Student: One leucine on a target helix touches both of the binder helices that face it. The target is an orphan protein from Pseudoalteromonas, possibly just one domain of it, and the binder is a 94-residue minibinder.

Target: MNQAVLFNDDVSFDAQLQQLTFSAMANGQLIQCVIELTNFKLANKNEALVYFQLYKFDYEELAEQLIEDEEYDDNGLIVITQEF

Starting binder: SKKEEKQLRSKLRKKLVEKLIEILNLYEEGNEEEALKAIEEFEKELKATEEFEALDEDTKEFIIELLAELAEAIKSKKSPEEIIEAIQRKFDKQ

The predicted pose of the binder on its target:
Amino acid sequence: MNQAVLFNDDVSFDAQLQQLTFSAMANGQLIQCVIELTNFKLANKNEALVYFQLYKFDYEELAEQLIEDEEYDDNGLIVITQEF
Amino acid sequence: SKKEEKQLRSKLRKKLVEKLIEILNLYEEGNEEEALKAIEEFEKELKATEEFEALDEDTKEFIIELLAELAEAIKSKKSPEEIIEAIQRKFDKQ
């Protein structure tokens, strides 16, 4: 049976950690996806929303691939370290 | 070559992200005139570059419309949050 990955429109930003978080539904599970930025520095939520909006489909594609490959970390998160 | 065109378009997207962030930061700091000047100067820069001219017409129109809508929102004293929502809606329809 084919199961779609459906992304919610719920991105949030942690400025201290430089992390954006968004969620997906796959196989009846709510999955948290985390983007870890090490080089690109975003000062606040508004900047993070612009960054995420312009790269949204790229990040969703990366997250979908990781979910399909079952590449969850030890905490059950999908972690994306790709920056654009 | 196709590889060179892909690299140029990726550079353009990165420049667009960085410029939008710069403009919003200026506006959030109360520097409305500088934000509007930055939009005007960016549009002139884009129209002078081969990278922008190589884009298809729909993409070029999208970018120019985005900048014009951003300038109009700032002139109309829209809140930064309203501006971000408008940007999100415009990209979601693309």

What surrounds that leucine?

Tutor: It is the target's Leu54, near Val50, Tyr51 and Tyr55. The binder's Leu16, Val17 and Leu20 on helix 1 rest against it, as does Phe91 on helix 5. All structures and binding effects here are computed, not measured. Changed residues always belong to the binder, and the residues they touch belong to the target.

Student: The first trial is R13I+I84M. Arg13 lies against Tyr55 and forms a salt bridge with Asp58, while Ile84 rests on Asn46 and Leu49. What happens?

Tutor: The pair is predicted to diminish binding sharply, and no reliable pose emerges. Isoleucine cannot form that salt bridge, which may matter, but methionine could share the blame.

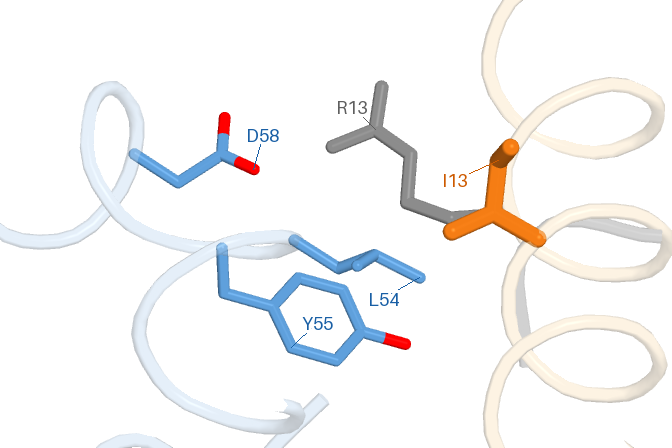
R13I, laid onto the earlier design's pose, with the old side chain gray, the new one orange and the target's Leu54, Tyr55 and Asp58 blue. The close-ups each come from a single predicted structure, whose polar contacts are dashed; the text goes by what most predictions agree on, which may be fewer bonds.

Student: And E81S+D92E? Glu81 grazes Asn46. Asp92 hydrogen-bonds to Gln53, pairs with Lys56 and sits near the like-charged Asp9.

Tutor: This variant is far inferior by the score, and its placement is uncertain. Glutamate keeps the charge at 92 but may overreach its partners, though the two changes cannot be separated.

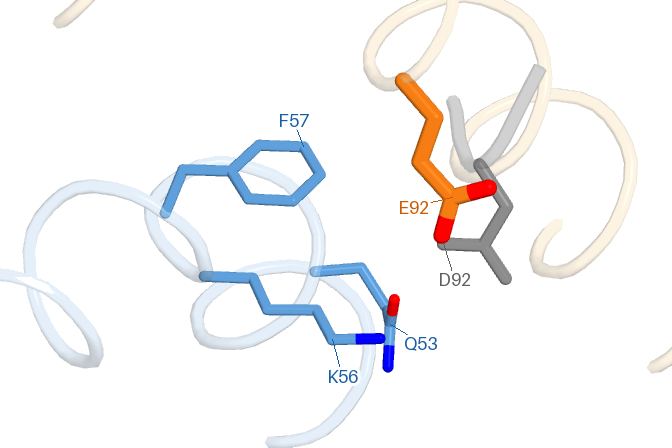
D92E with the target's Gln53, Lys56 and Phe57.

Student: What about Q88E, where the glutamine leans on Gln53?

Tutor: It is predicted to destabilize the complex. Glu88 still meets Gln53, but the binder's Asp92 loses its salt bridge to Lys56 and its proximity to Asp9. Extra negative charge near the target's Asp9 may push this end of the helix out of place.

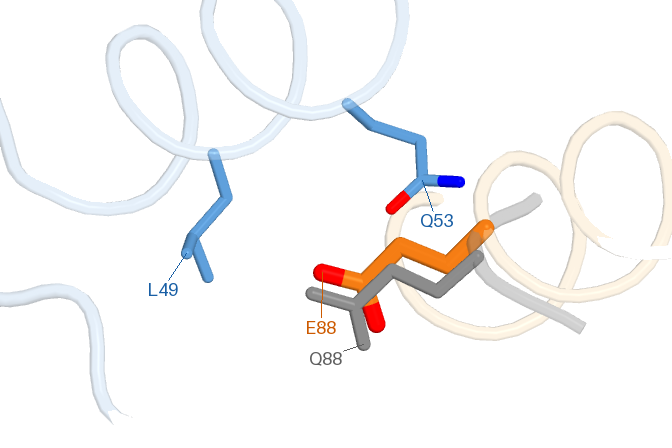
Q88E with the target's Leu49 and Gln53.

Student: E28A+Q88D changes that glutamine again, along with Glu28, which hydrogen-bonds to Asn46.

Tutor: Predicted binding is greatly diminished, with no dependable pose. Alanine cannot make the side-chain hydrogen bond, and position 88 is acidic again. Either could contribute.

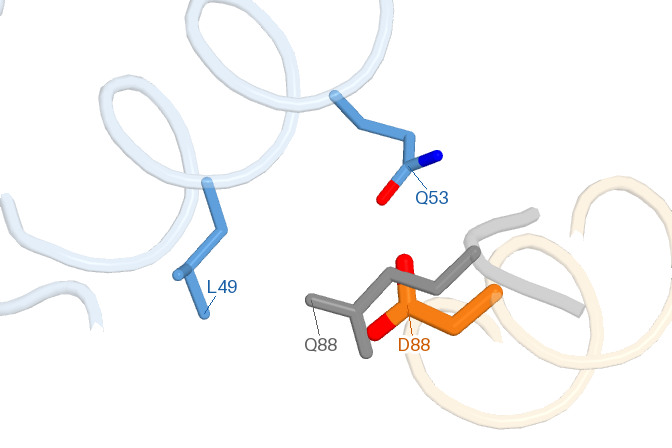
Q88D, laid onto the earlier design's pose, with the target's Leu49 and Gln53.

Student: How does E81L do, given that Glu81 only brushes Asn46?

Tutor: It is predicted to destabilize the complex severely, leaving the binder's position unresolved. So faint a contact does not explain that result.

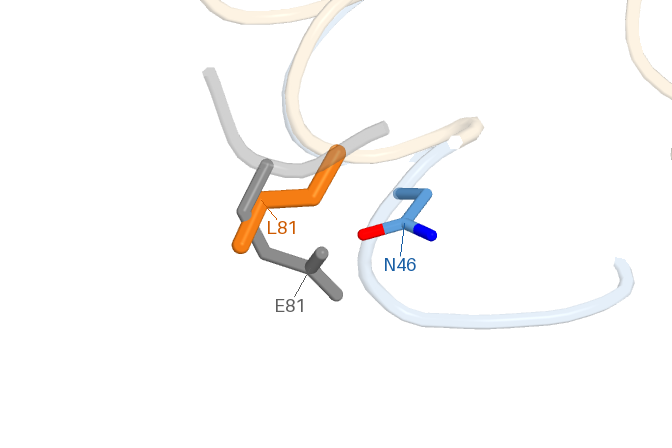
E81L with the target's Asn46.

Student: Val17 nestles against Tyr51, Leu54 and Tyr55. What does V17I do?

Tutor: By the score it is far inferior, and no trustworthy pose is found. Isoleucine adds just one carbon, so this hydrophobic patch may be particular about shape.

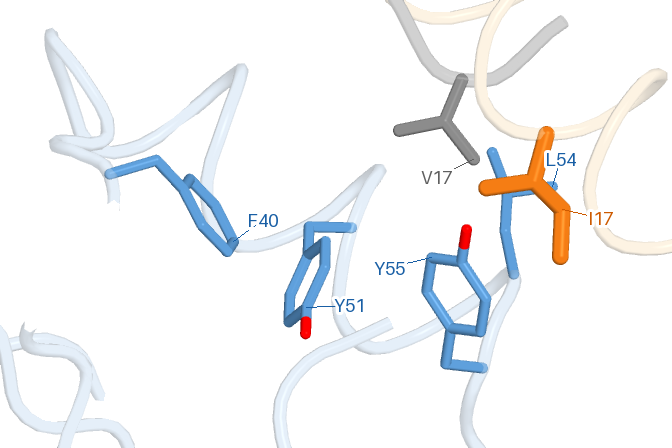
V17I with the target's Phe40, Tyr51, Leu54 and Tyr55.

Student: V17M+P80L replaces the same valine, plus a proline that skims Asn46.

Tutor: Together they are predicted to diminish binding heavily, again without a settled pose. Flexible methionine might fit poorly, or losing proline might alter helix 5.

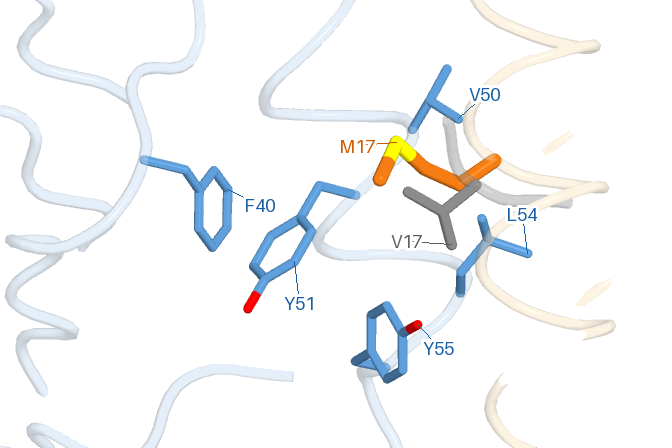
V17M with the target's Phe40, Val50, Tyr51, Leu54 and Tyr55.

Student: What of I21V+E28R? Ile21 contacts Phe40, Glu47 and Val50, and Glu28 has its hydrogen bond to Asn46.

Tutor: The prediction is a strongly destabilized complex with no clear arrangement. Valine offers less packing surface and arginine reverses a charge, so both are plausible causes.

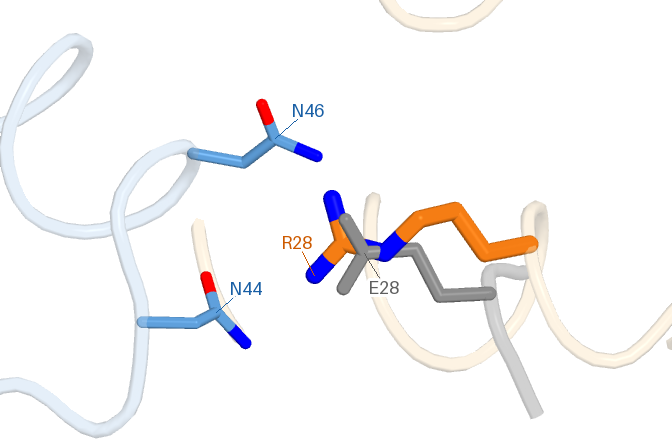
E28R with the target's Asn44 and Asn46.

Student: Next is K14R+V17L. Lys14 lightly touches Tyr55 and Phe84, and Val17 sits on Tyr51, Leu54 and Tyr55.

Tutor: This pair is predicted to boost binding and replaces the starting design as the current lead. Arg14 keeps the same light touches, while Leu17 holds Tyr51 and Leu54 and trades Tyr55 for Val50. Leucine branches farther from the backbone than valine or isoleucine and may suit the patch better, though arginine's share is unknown.

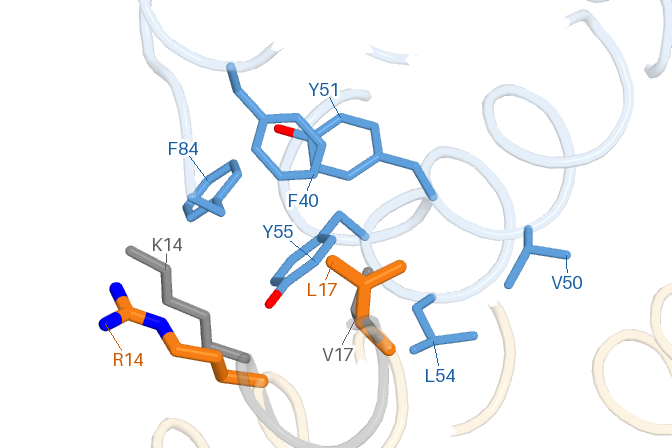
V17L and K14R with the target's Phe40, Val50, Tyr51, Leu54, Tyr55 and Phe84.

Student: On that lead, how does I21L+L24S fare? Ile21 now rests on Glu47, and Leu24 just reaches Val50.

Tutor: It is far inferior by the score, with no reliable pose. Reshaping one hydrophobic side chain and making its neighbor small and polar may loosen helix 1's fit.

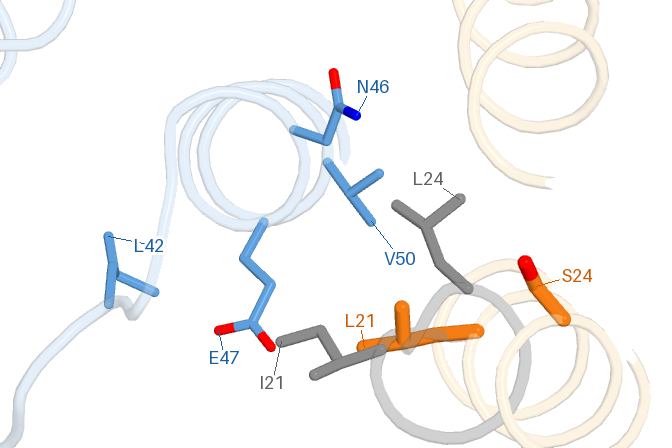
I21L and L24S with the target's Leu42, Asn46, Glu47 and Val50.

Student: L24A+D92E revisits Leu24, at the edge of Val50, and Asp92, beside Gln53, Lys56 and Asp9.

Tutor: It is predicted to destabilize the complex greatly, and the pose is again uncertain. Both changes echo earlier losing pairs, but neither is tested alone.

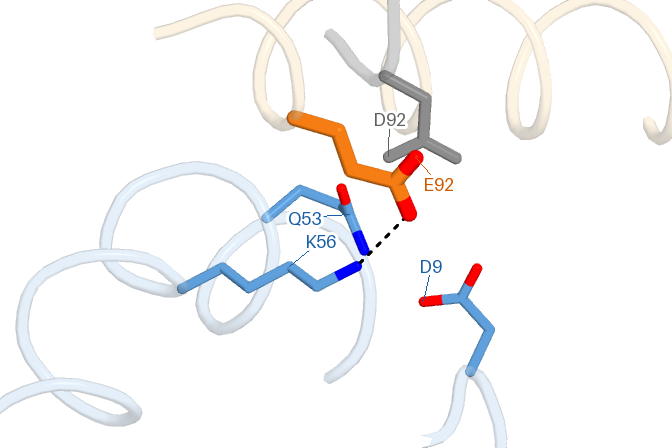
D92E with the target's Asp9, Gln53 and Lys56.

Student: And K47R+I84V? The binder's Lys47, on helix 2, has no steady target contact, while Ile84 lies on Asn46 and Leu49.

Tutor: Superior by the score, it becomes the current lead. Arg47 likewise has no steady partner, whereas Val84 keeps both contacts and adds Val50. A smaller side chain may let helix 5 settle closer, although an indirect effect of arginine remains possible.

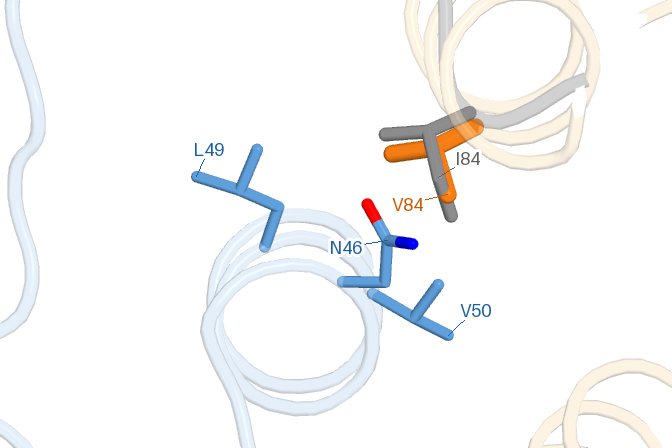
I84V with the target's Asn46, Leu49 and Val50.

Student: Asn25 hydrogen-bonds to Glu47. What follows from N25R?

Tutor: It is predicted to stabilize the complex and is carried forward in the current lead. Arg25 lies along Glu47, forms a salt bridge with it and hydrogen-bonds to the backbone of Lys41. Its length and positive charge probably account for the gain, even though the binder's Glu28 now sits near the like-charged Glu47.

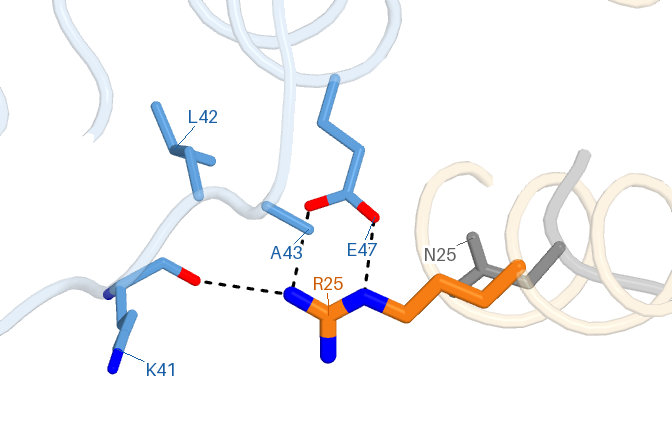
N25R with the target's Lys41, Leu42, Ala43 and Glu47.

Student: Leu17 by now touches Phe40, Val50, Tyr51 and Leu54. What about L17W?

Tutor: Tryptophan is predicted to diminish binding steeply. It retains Phe40, Tyr51 and Leu54 but gives up Val50. Elsewhere in the binder, Ile21 picks up Val50 and Arg14 loses its packing on Phe40. The bulky ring probably forces its neighbors to rearrange.

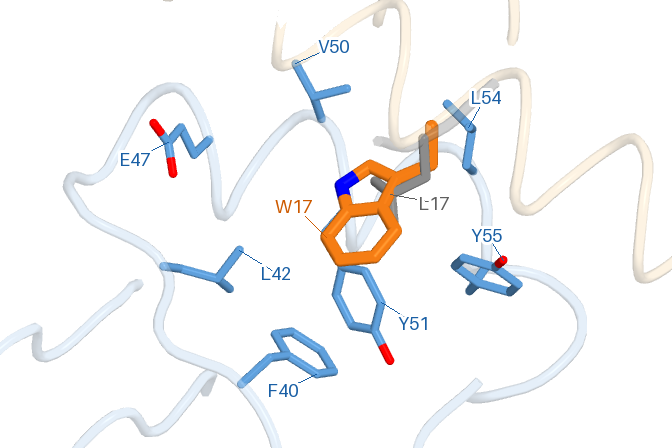
L17W with the target's Phe40, Leu42, Glu47, Val50, Tyr51, Leu54 and Tyr55.

Student: Gln88 still leans on Gln53. How does Q88K compare?

Tutor: Predicted binding is essentially unchanged, so the current lead stays. Lys88 keeps Gln53 and adds a salt bridge to Asp9. The cost of shedding water and fixing a flexible side chain may cancel that attraction.

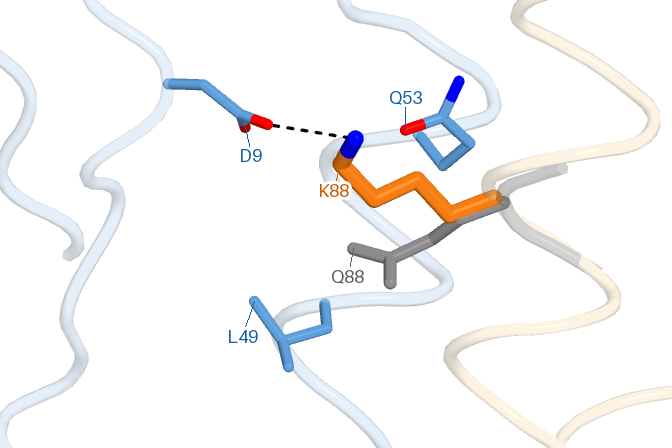
Q88K with the target's Asp9, Leu49 and Gln53.

Student: Then there is E28K+I87V. Glu28 hydrogen-bonds to Asn44 and Asn46 while near Glu47, and Ile87 grazes Val50.

Tutor: The variant is inferior by the score. Lys28 only brushes Asn44, and Val87 faintly touches Gln53 instead of Val50. The lost hydrogen bonds may outweigh relief from charge repulsion, but the valine could also contribute.

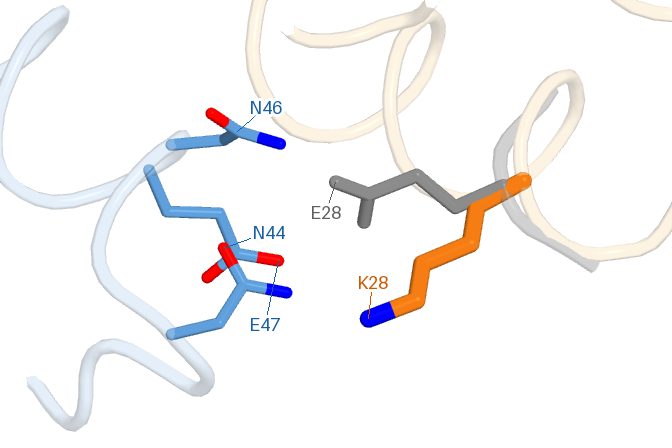
E28K with the target's Asn44, Asn46 and Glu47.

Student: Which design is best overall?

Tutor: The one carrying K14R+V17L+N25R+K47R+I84V. It is far superior to the start by the score, and its interface is predicted with confidence.

Final binder: SKKEEKQLRSKLRRKLLEKLIEILRLYEEGNEEEALKAIEEFEKELRATEEFEALDEDTKEFIIELLAELAEAIKSKKSPEEIVEAIQRKFDKQ

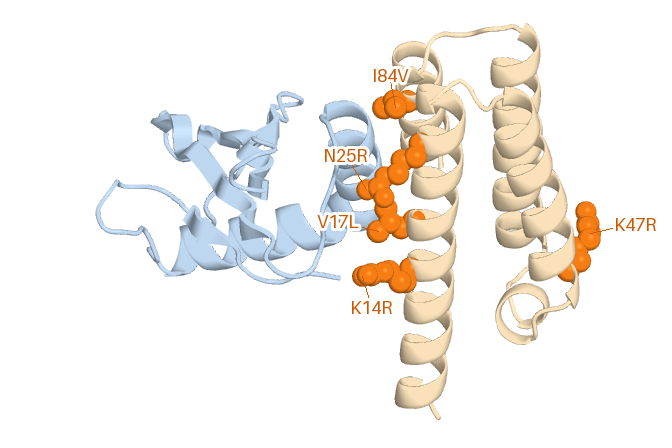
The whole final complex, with the target pale blue, the binder pale orange and side chains that differ from the start as orange spheres.

Student: So what does this target want from a binder?

Tutor: The predictions favor hydrophobic side chains of moderate size over the target's Phe40, Val50, Tyr51 and Leu54. The binder supplies Leu16, Leu17, Leu20 and Phe91, flanked by Ile21, Leu24 and a compact Val84.

Around that core they favor arginines at binder positions 13 and 25, pairing with the target's Asp58 and Glu47. The binder's Arg14 reaches Phe40 and the backbone of Phe84, Glu28 hydrogen-bonds to Asn44 and Asn46, and Asp92 to Gln53. Glutamine or lysine serves at 88.

The clearest things to avoid, by these predictions, are isoleucine or tryptophan at 17, leucine at 81 and glutamate at 88. Replacing Arg13 or Glu28, shrinking Leu24 and lengthening Asp92 also look risky, though that evidence comes only from paired changes.